# Fitting a helical minibinder to FliJ

The starting design was a 69-residue minibinder that laid two helices against the flagellar protein FliJ from Acidobacteriota.

Target sequence: MARFRFRLEPVLQMRQRAEDQAQQALARAERQLQEAERGLALAENRLGDAYAAANEAERGGADVIRLTWHRNWIVVKTRDVEAARLDVRDRLETRDLRLRQAQEARKQRLVLARFKDRAQQAYDADVARLEMQAIDELATIKAARRAGDFQ

Starting binder: SEKLLKMIKELEEIIPELRKELKELIEKAKKDGGDDPKAKEEIKEYAEAIKVLEKILAELKEKYIRENQ

Structure prediction before any mutation:
Amino acid sequence: MARFRFRLEPVLQMRQRAEDQAQQALARAERQLQEAERGLALAENRLGDAYAAANEAERGGADVIRLTWHRNWIVVKTRDVEAARLDVRDRLETRDLRLRQAQEARKQRLVLARFKDRAQQAYDADVARLEMQAIDELATIKAARRAGDFQ
Amino acid sequence: SEKLLKMIKELEEIIPELRKELKELIEKAKKDGGDDPKAKEEIKEYAEAIKVLEKILAELKEKYIRENQ
Repeated sequence: MARFRFRLEPVLQMRQRAEDQAQQALARAERQLQEAERGLALAENRLGDAYAAANEAERGGADVIRLTWHRNWIVVKTRDVEAARLDVRDRLETRDLRLRQAQEARKQRLVLARFKDRAQQAYDADVARLEMQAIDELATIKAARRAGDFQ
Repeated sequence: SEKLLKMIKELEEIIPELRKELKELIEKAKKDGGDDPKAKEEIKEYAEAIKVLEKILAELKEKYIRENQ
């Protein structure tokens, strides 16, 4: 009994790898969400610029043809914002799914880790008991020899 | 795939063994009056481990079917 062997060690190692993979998938989803959020911020800034340009052209007395160009540009930029908002929504849903998967993987690993710790403790207690039995047997032999010497 | 099937078979052997150990722990706890906190904790840990292993086994079987369709 020189070392502890946990029969479920391959399963625990598999769940440790599954947790690592779930955390990596979450990190990728978080990066993709951040990229989509930056894309939305850019689209919003460009829409703001389109409104500012249209307002300046109107104050400057631009003709109907020029003002129509600005209105069309605002429509394009508004559609860009709408597309960016949908991308953020999609990435958020993916991130939330990966978060739930990572939390479940952690829970499963922790359950098995606690079970392993209990098995380790039982093994260590067994080893200690066997060592005490050997010490007691040696003391009994010495006592029997001393009693025989007296007789 | 071969590694996957080996783990499925190992879990199918281990889970019934753990259920038998859990049954024995419950019967011992009933005989001792059922008030030992260490016995209650050990029973809970076995039950939780078995639940997790059963879920893992189900997931592995689904993965095996997908890989061999």

The binder's first helix lay along target residues Arg7 to Met14 and also reached Phe115. Its second helix crossed the target's nonpolar Leu8, Met14, Val111, Leu112 and Phe115, with salt bridges to Arg15, Glu104, Arg114 and Arg118 around them.

All structures here were generated by modelling, and all binding effects were predicted from them rather than measured. Each step was built on, and compared with, the best design so far, called the working design. Replacements always refer to the binder.

## Salt bridges and the middle of helix 2

The first step combined Glu17Asp and Lys55Glu. The predicted verdict was a badly impaired binder. Glu17 had paired with target Arg7 and Lys55 with target Glu104, but the variant had no reliable pose. Shortening one partner could have strained its bridge, while reversing the other's charge could have caused repulsion.

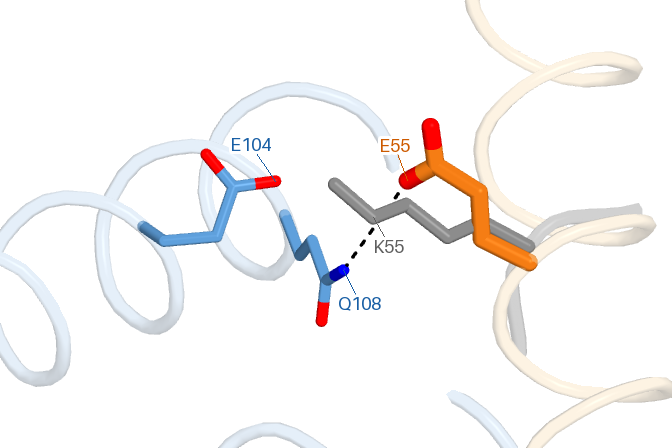
Lys55Glu beside target Glu104 and Gln108, with the old side chain in gray, the new one in orange and target residues in blue. These views use one predicted model apiece and draw its polar contacts as dashes; a bond that most other predictions lack is treated as absent in the text.

Val52Asp sharply reduced predicted binding. Valine had nestled against target Gln108, Val111 and Leu112, and with aspartate the binder could not be placed confidently. Burying a charge among largely nonpolar neighbours probably cost too much.

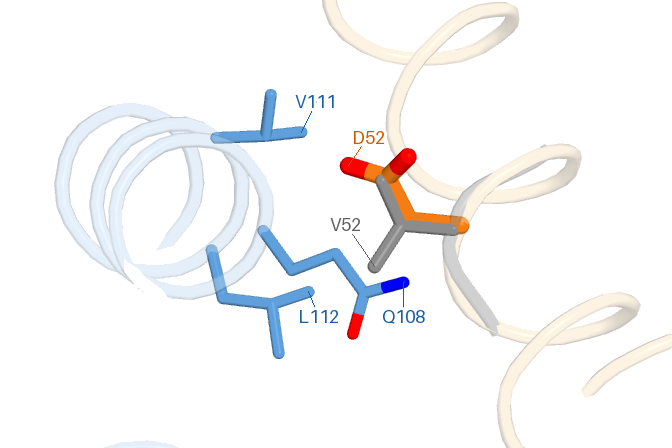
Val52Asp laid onto the earlier pose, with target Gln108, Val111 and Leu112.

With Glu41Gln, the binder was expected to engage the target about as tightly as before. Glutamate had only grazed target Arg114 and Arg118, and glutamine still brushed Arg118, so the charge seemed to contribute little.

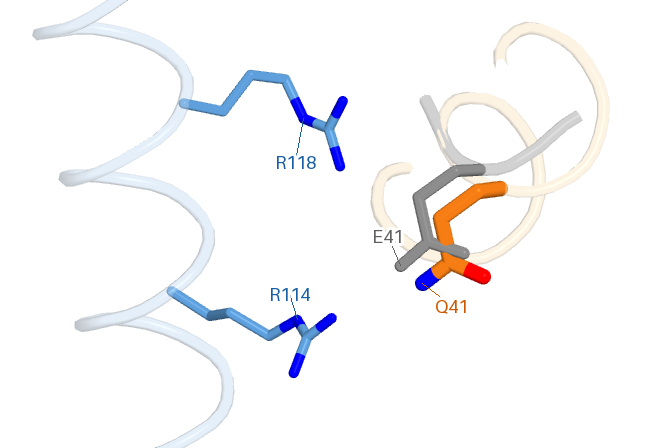
Glu41Gln near target Arg114 and Arg118.

Glu41Gly with Glu48Met was neutral for predicted binding. Glycine made no lasting contact, while position 48 traded its salt bridge with target Arg114 for packing on Val111. Binder Tyr46 also gained contact with Arg118. The new packing may have offset the lost bridge, and the working design stayed unchanged.

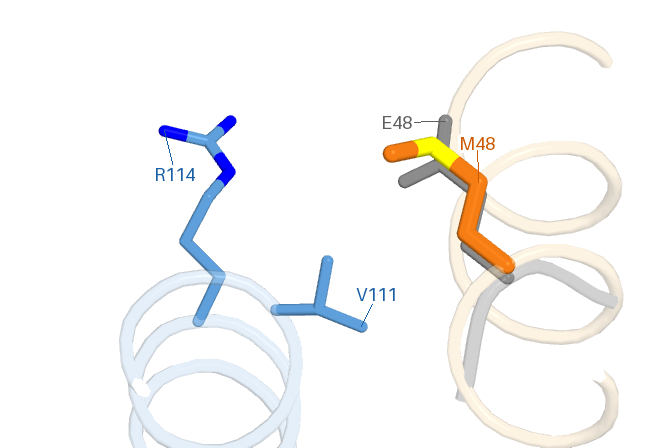
Glu48Met with target Val111 and Arg114.

## Along both helices

Modelled engagement after Ile14Leu was comparable to the working design's. Isoleucine had touched target Arg7 and Leu8, whereas leucine kept only Leu8. A similarly sized nonpolar side chain apparently served well enough.

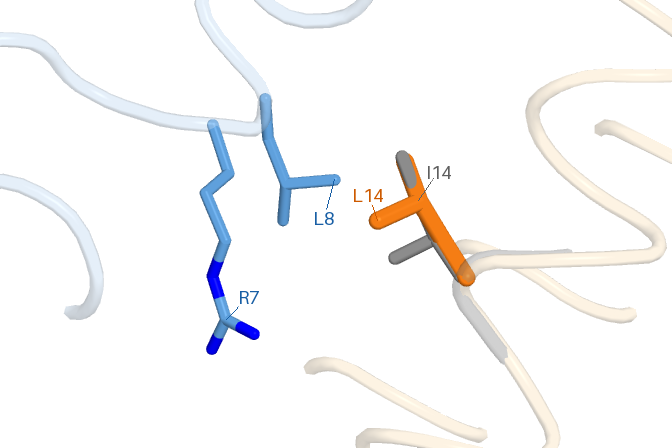
Ile14Leu beside target Arg7 and Leu8.

Next came Glu17Arg and Leu60Glu, judged computationally to impair binding. The first put a positive charge where glutamate had bridged to target Arg7, and the second put a negative one where leucine had covered target Met14. No dependable pose emerged, and either mismatch could have been responsible.

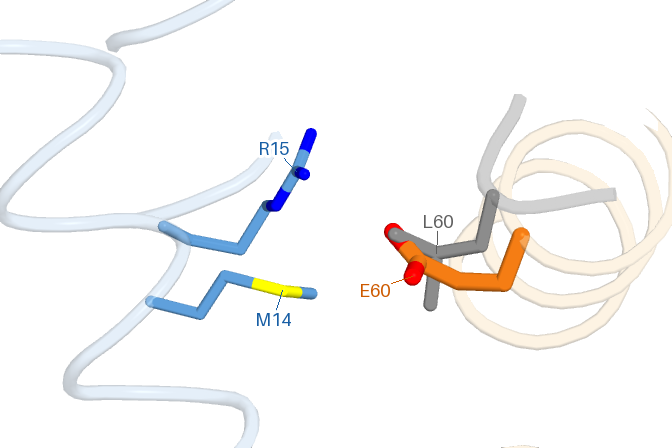
Leu60Glu near target Met14 and Arg15.

Glu12Asn together with Val52Asn greatly reduced predicted binding and left the binder's placement uncertain. Glu12 had made no steady contact, so suspicion fell on the loss of valine's packing against target Gln108, Val111 and Leu112, though this step could not separate the two.

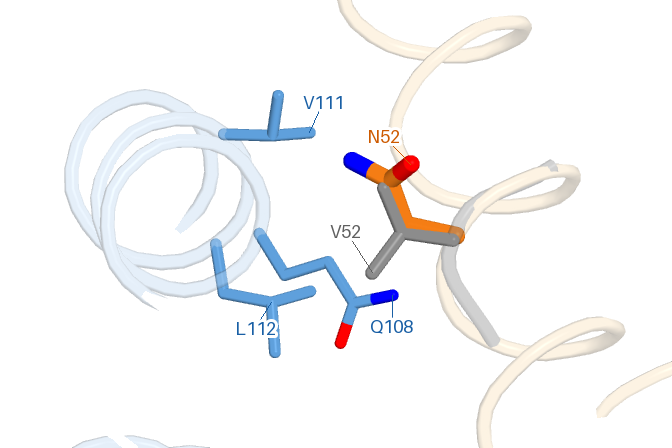
Val52Asn superimposed on the earlier pose, with target Gln108, Val111 and Leu112.

The binder bearing Glu45Asp was predicted to hold the target more tightly, and became the working design. Both acids packed against target Arg118 and formed a salt bridge with it, so the contacts did not explain the gain. A shorter side chain might lose less freedom on forming the same bridge.

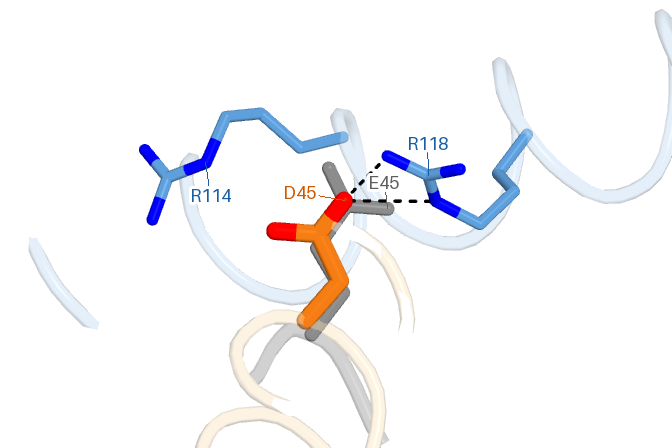
Glu45Asp with target Arg114 and Arg118.

## The surfaces around target Leu8 and Met14

Met7Tyr with Leu53Gly was unfavorable for modelled binding. Tyrosine kept methionine's contacts with target Pro10 and Met14 but lost Val11, and glycine gave up leucine's packing on Leu8 and Leu112. New bridges from binder Glu21 to Arg7 and binder Glu41 to Arg118 did not compensate. Glycine may also have loosened the helix.

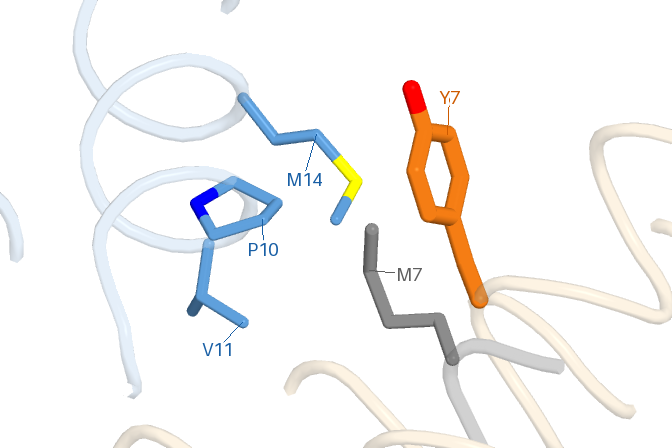
Met7Tyr against target Pro10, Val11 and Met14.

Leu53Trp left predicted engagement far below the working design's. Leucine had fitted against target Leu8 and Leu112, but the tryptophan variant found no convincing pose. Its large ring was probably too bulky for the space.

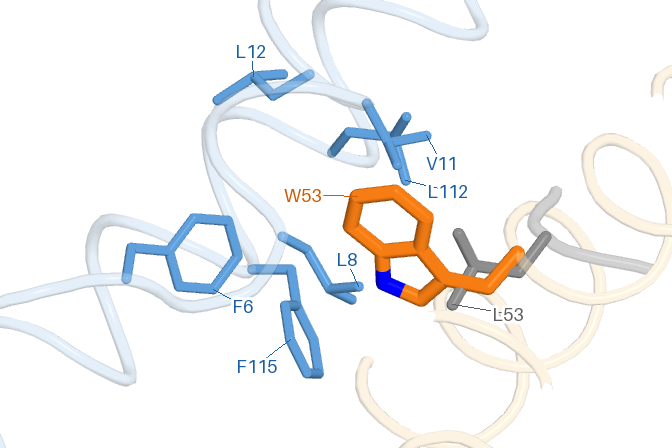
Leu53Trp among target residues including Leu8, Val11, Leu112 and Phe115.

For Tyr46Phe with Glu59Trp, the computed verdict was severe impairment. Tyr46 had rested on target Phe115, and Glu59 by now only skimmed Arg15. With no trustworthy pose, the loss of tyrosine's hydroxyl could not be disentangled from replacing an acid with a bulky ring.

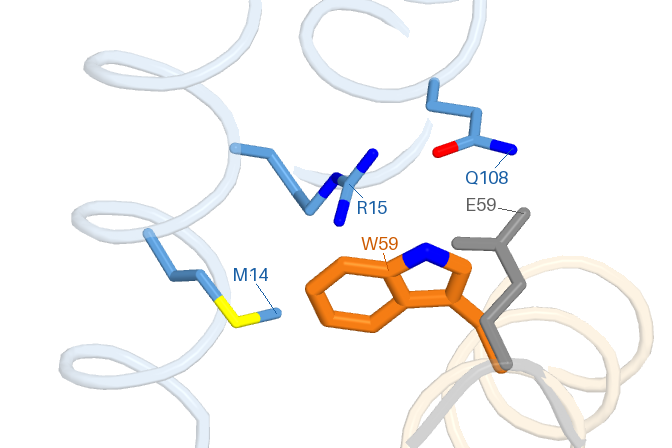
Glu59Trp laid onto the earlier pose, near target Met14, Arg15 and Gln108.

Lys55Ile and Ile56Val together improved predicted binding, and both were carried forward. Position 55 lost its bridge to target Glu104 and just brushed Gln108, while valine kept isoleucine's packing on Val11 and Arg15. Binder Leu60 regained contact with Met14, and binder Leu53 lost Leu112. The helix may have settled differently, but neither replacement could be credited alone.

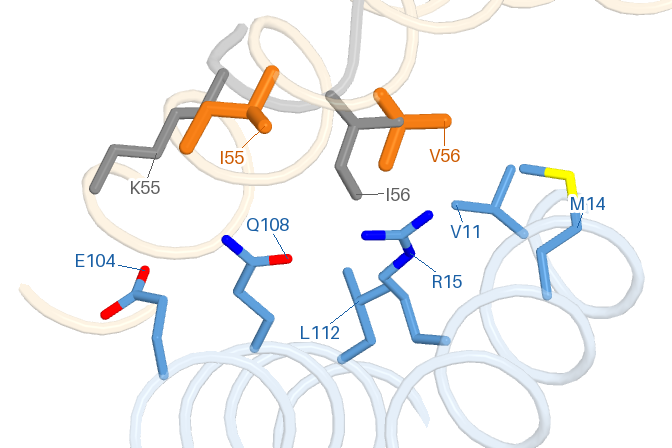
Ile56Val and Lys55Ile with target residues including Val11, Arg15, Glu104 and Gln108.

The Met7Phe variant was expected to bind about as tightly as the working design and was not kept. Methionine now touched only target Met14, and phenylalanine added Pro10 and Val11. Wider contact at this edge apparently brought little benefit.

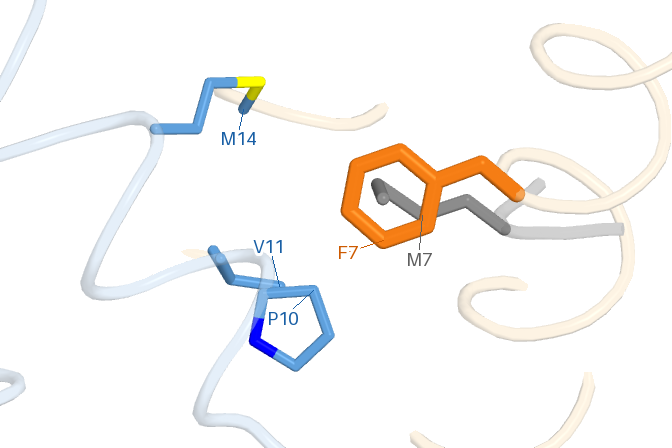
Met7Phe against target Pro10, Val11 and Met14.

## Target Phe115 and the patches around Val11 and Val111

Leu18His was strongly unfavorable for predicted binding. Histidine still lay on target Phe115, as leucine had, and binder Glu10 even gained a bridge to Arg7. The contacts alone did not explain the drop, although a polar ring may be costly to bury here.

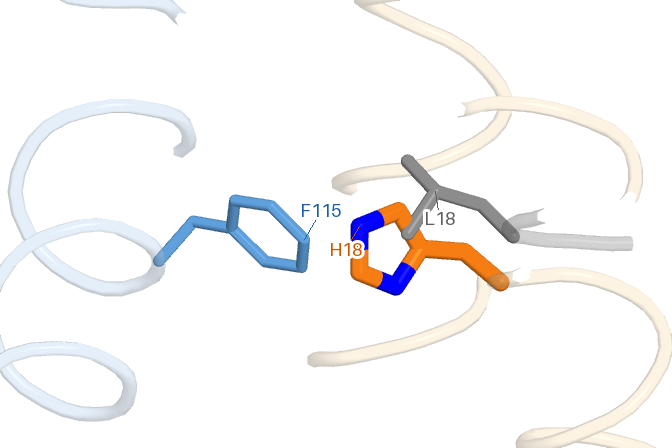
Leu18His beside target Phe115.

Ile14Asp with Val52Tyr reduced modelled engagement drastically, leaving no credible pose. Aspartate brought charge to where isoleucine had packed on target Arg7 and Leu8. Tyrosine brought bulk to valine's place against Gln108, Val111 and Leu112. Either could have disrupted the fit.

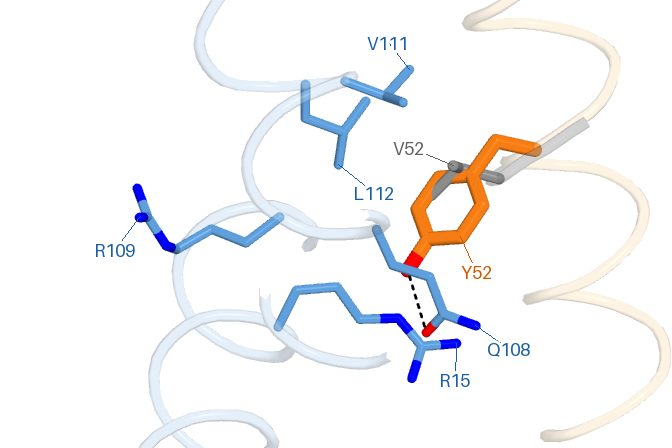
Val52Tyr among target residues including Gln108, Val111 and Leu112.

Glu17Arg returned alongside Val56Glu, and the prediction was a much weaker binder. Its position on the target was unresolved. Arginine again threatened repulsion from target Arg7, while glutamate replaced valine's packing on Val11 and Arg15. Any attraction to Arg15 was apparently insufficient to rescue the pair.

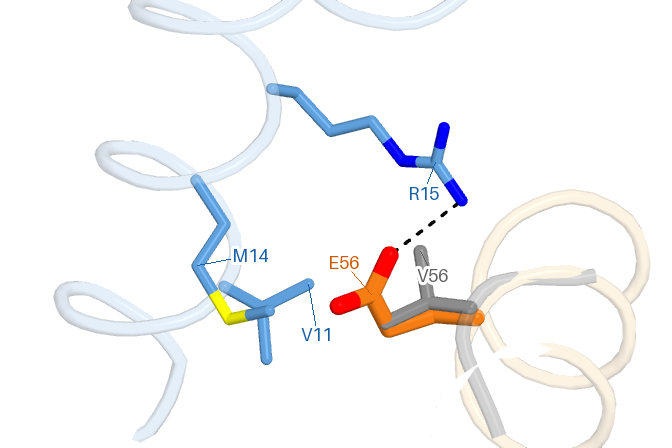
Val56Glu near target Val11, Met14 and Arg15.

Val52Asn, this time alone, cut predicted binding steeply. Valine's packing on target Gln108, Val111 and Leu112 again gave way to an uncertain pose. Even an uncharged polar group of similar size was poorly tolerated, suggesting that this site needed a nonpolar surface.

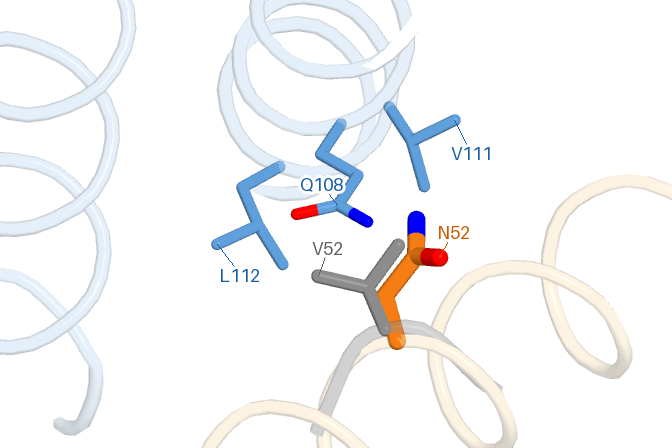
Val52Asn overlaid on the earlier pose, with target Gln108, Val111 and Leu112.

With Asp35Ser and Leu53Ala, the binder was predicted to engage more tightly, and it became the working design. Loop position 35 had no steady target contact before or after. Leucine had packed on target Leu8, whereas alanine only grazed Leu8 and Val11.

Elsewhere, binder Leu18 took over contact with Leu8 from Ile14, binder Glu21 bridged to Arg7, and binder Val52 reached Arg15. Alanine may have let its neighbours settle closer while supporting the helix better than glycine, though the serine's share was unknown.

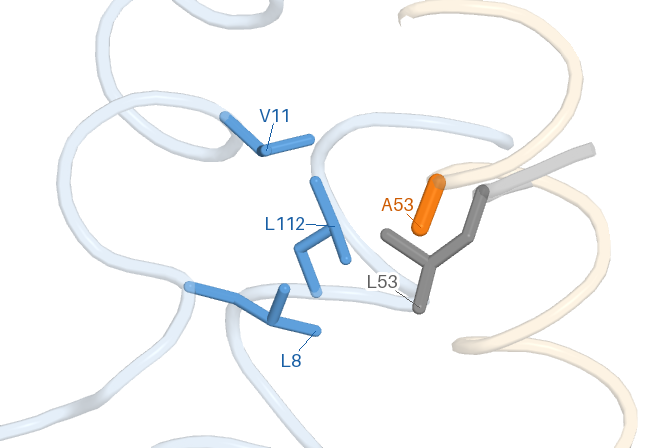
Leu53Ala with target Leu8, Val11 and Leu112.

Met7Val with Val56Ala was neutral for predicted binding and was not adopted. Position 7 went from packing on target Met14 to lightly touching Pro10. At position 56, alanine kept Val11 and Met14 but lost Arg15. Smaller nonpolar side chains seemed acceptable in this combination.

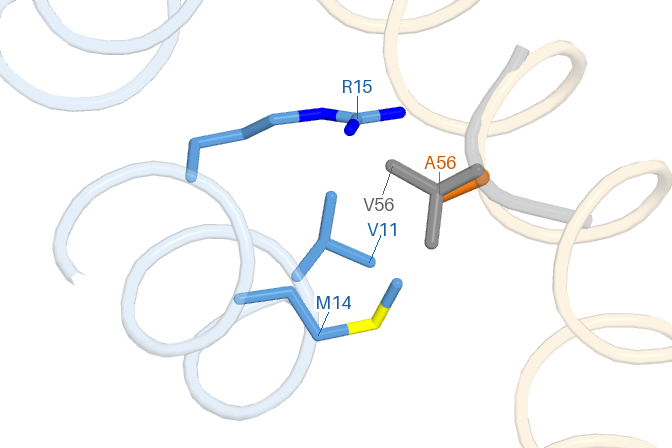
Val56Ala against target Val11, Met14 and Arg15.

## What the target asks of a binder

The best design carried Asp35Ser, Glu45Asp, Leu53Ala, Lys55Ile and Ile56Val. Its modelled interface was confident, and its predicted binding was far better than the starting design's.

Final binder: SEKLLKMIKELEEIIPELRKELKELIEKAKKDGGSDPKAKEEIKDYAEAIKVAEIVLAELKEKYIRENQ

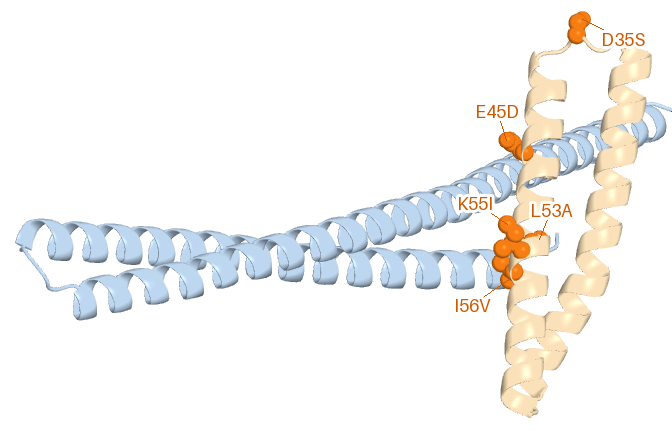
The whole final complex, with the target in pale blue, the binder in pale orange and side chains that differ from the start as orange spheres.

The predictions favored a compact nonpolar centre. Binder Val52, against target Val111 and Leu112, and Leu18, against Leu8 and Phe115, had the clearest support from single replacements. Tyr46 and Ala49 also covered Phe115, and Leu60 covered Met14. Position 56 accepted small nonpolar residues beside Val11, and position 53 did best as alanine, in both cases judged from paired changes.

Around that centre, the models favored acids facing the target's arginines: binder Glu17 and Glu21 at Arg7, Asp45 and Glu48 at Arg114, Asp45 also at Arg118, and Glu59 at Arg15. Not every bridge was essential, since those from positions 48 and 55 could be given up in the combinations tried. Positions 7 and 41 were forgiving.

The predictions argued most directly against aspartate or asparagine at 52, histidine at 18 and tryptophan at 53. Paired replacements also cautioned against arginine at 17, tyrosine at 52, glycine at 53, and acids at the nonpolar positions 14, 56 and 60.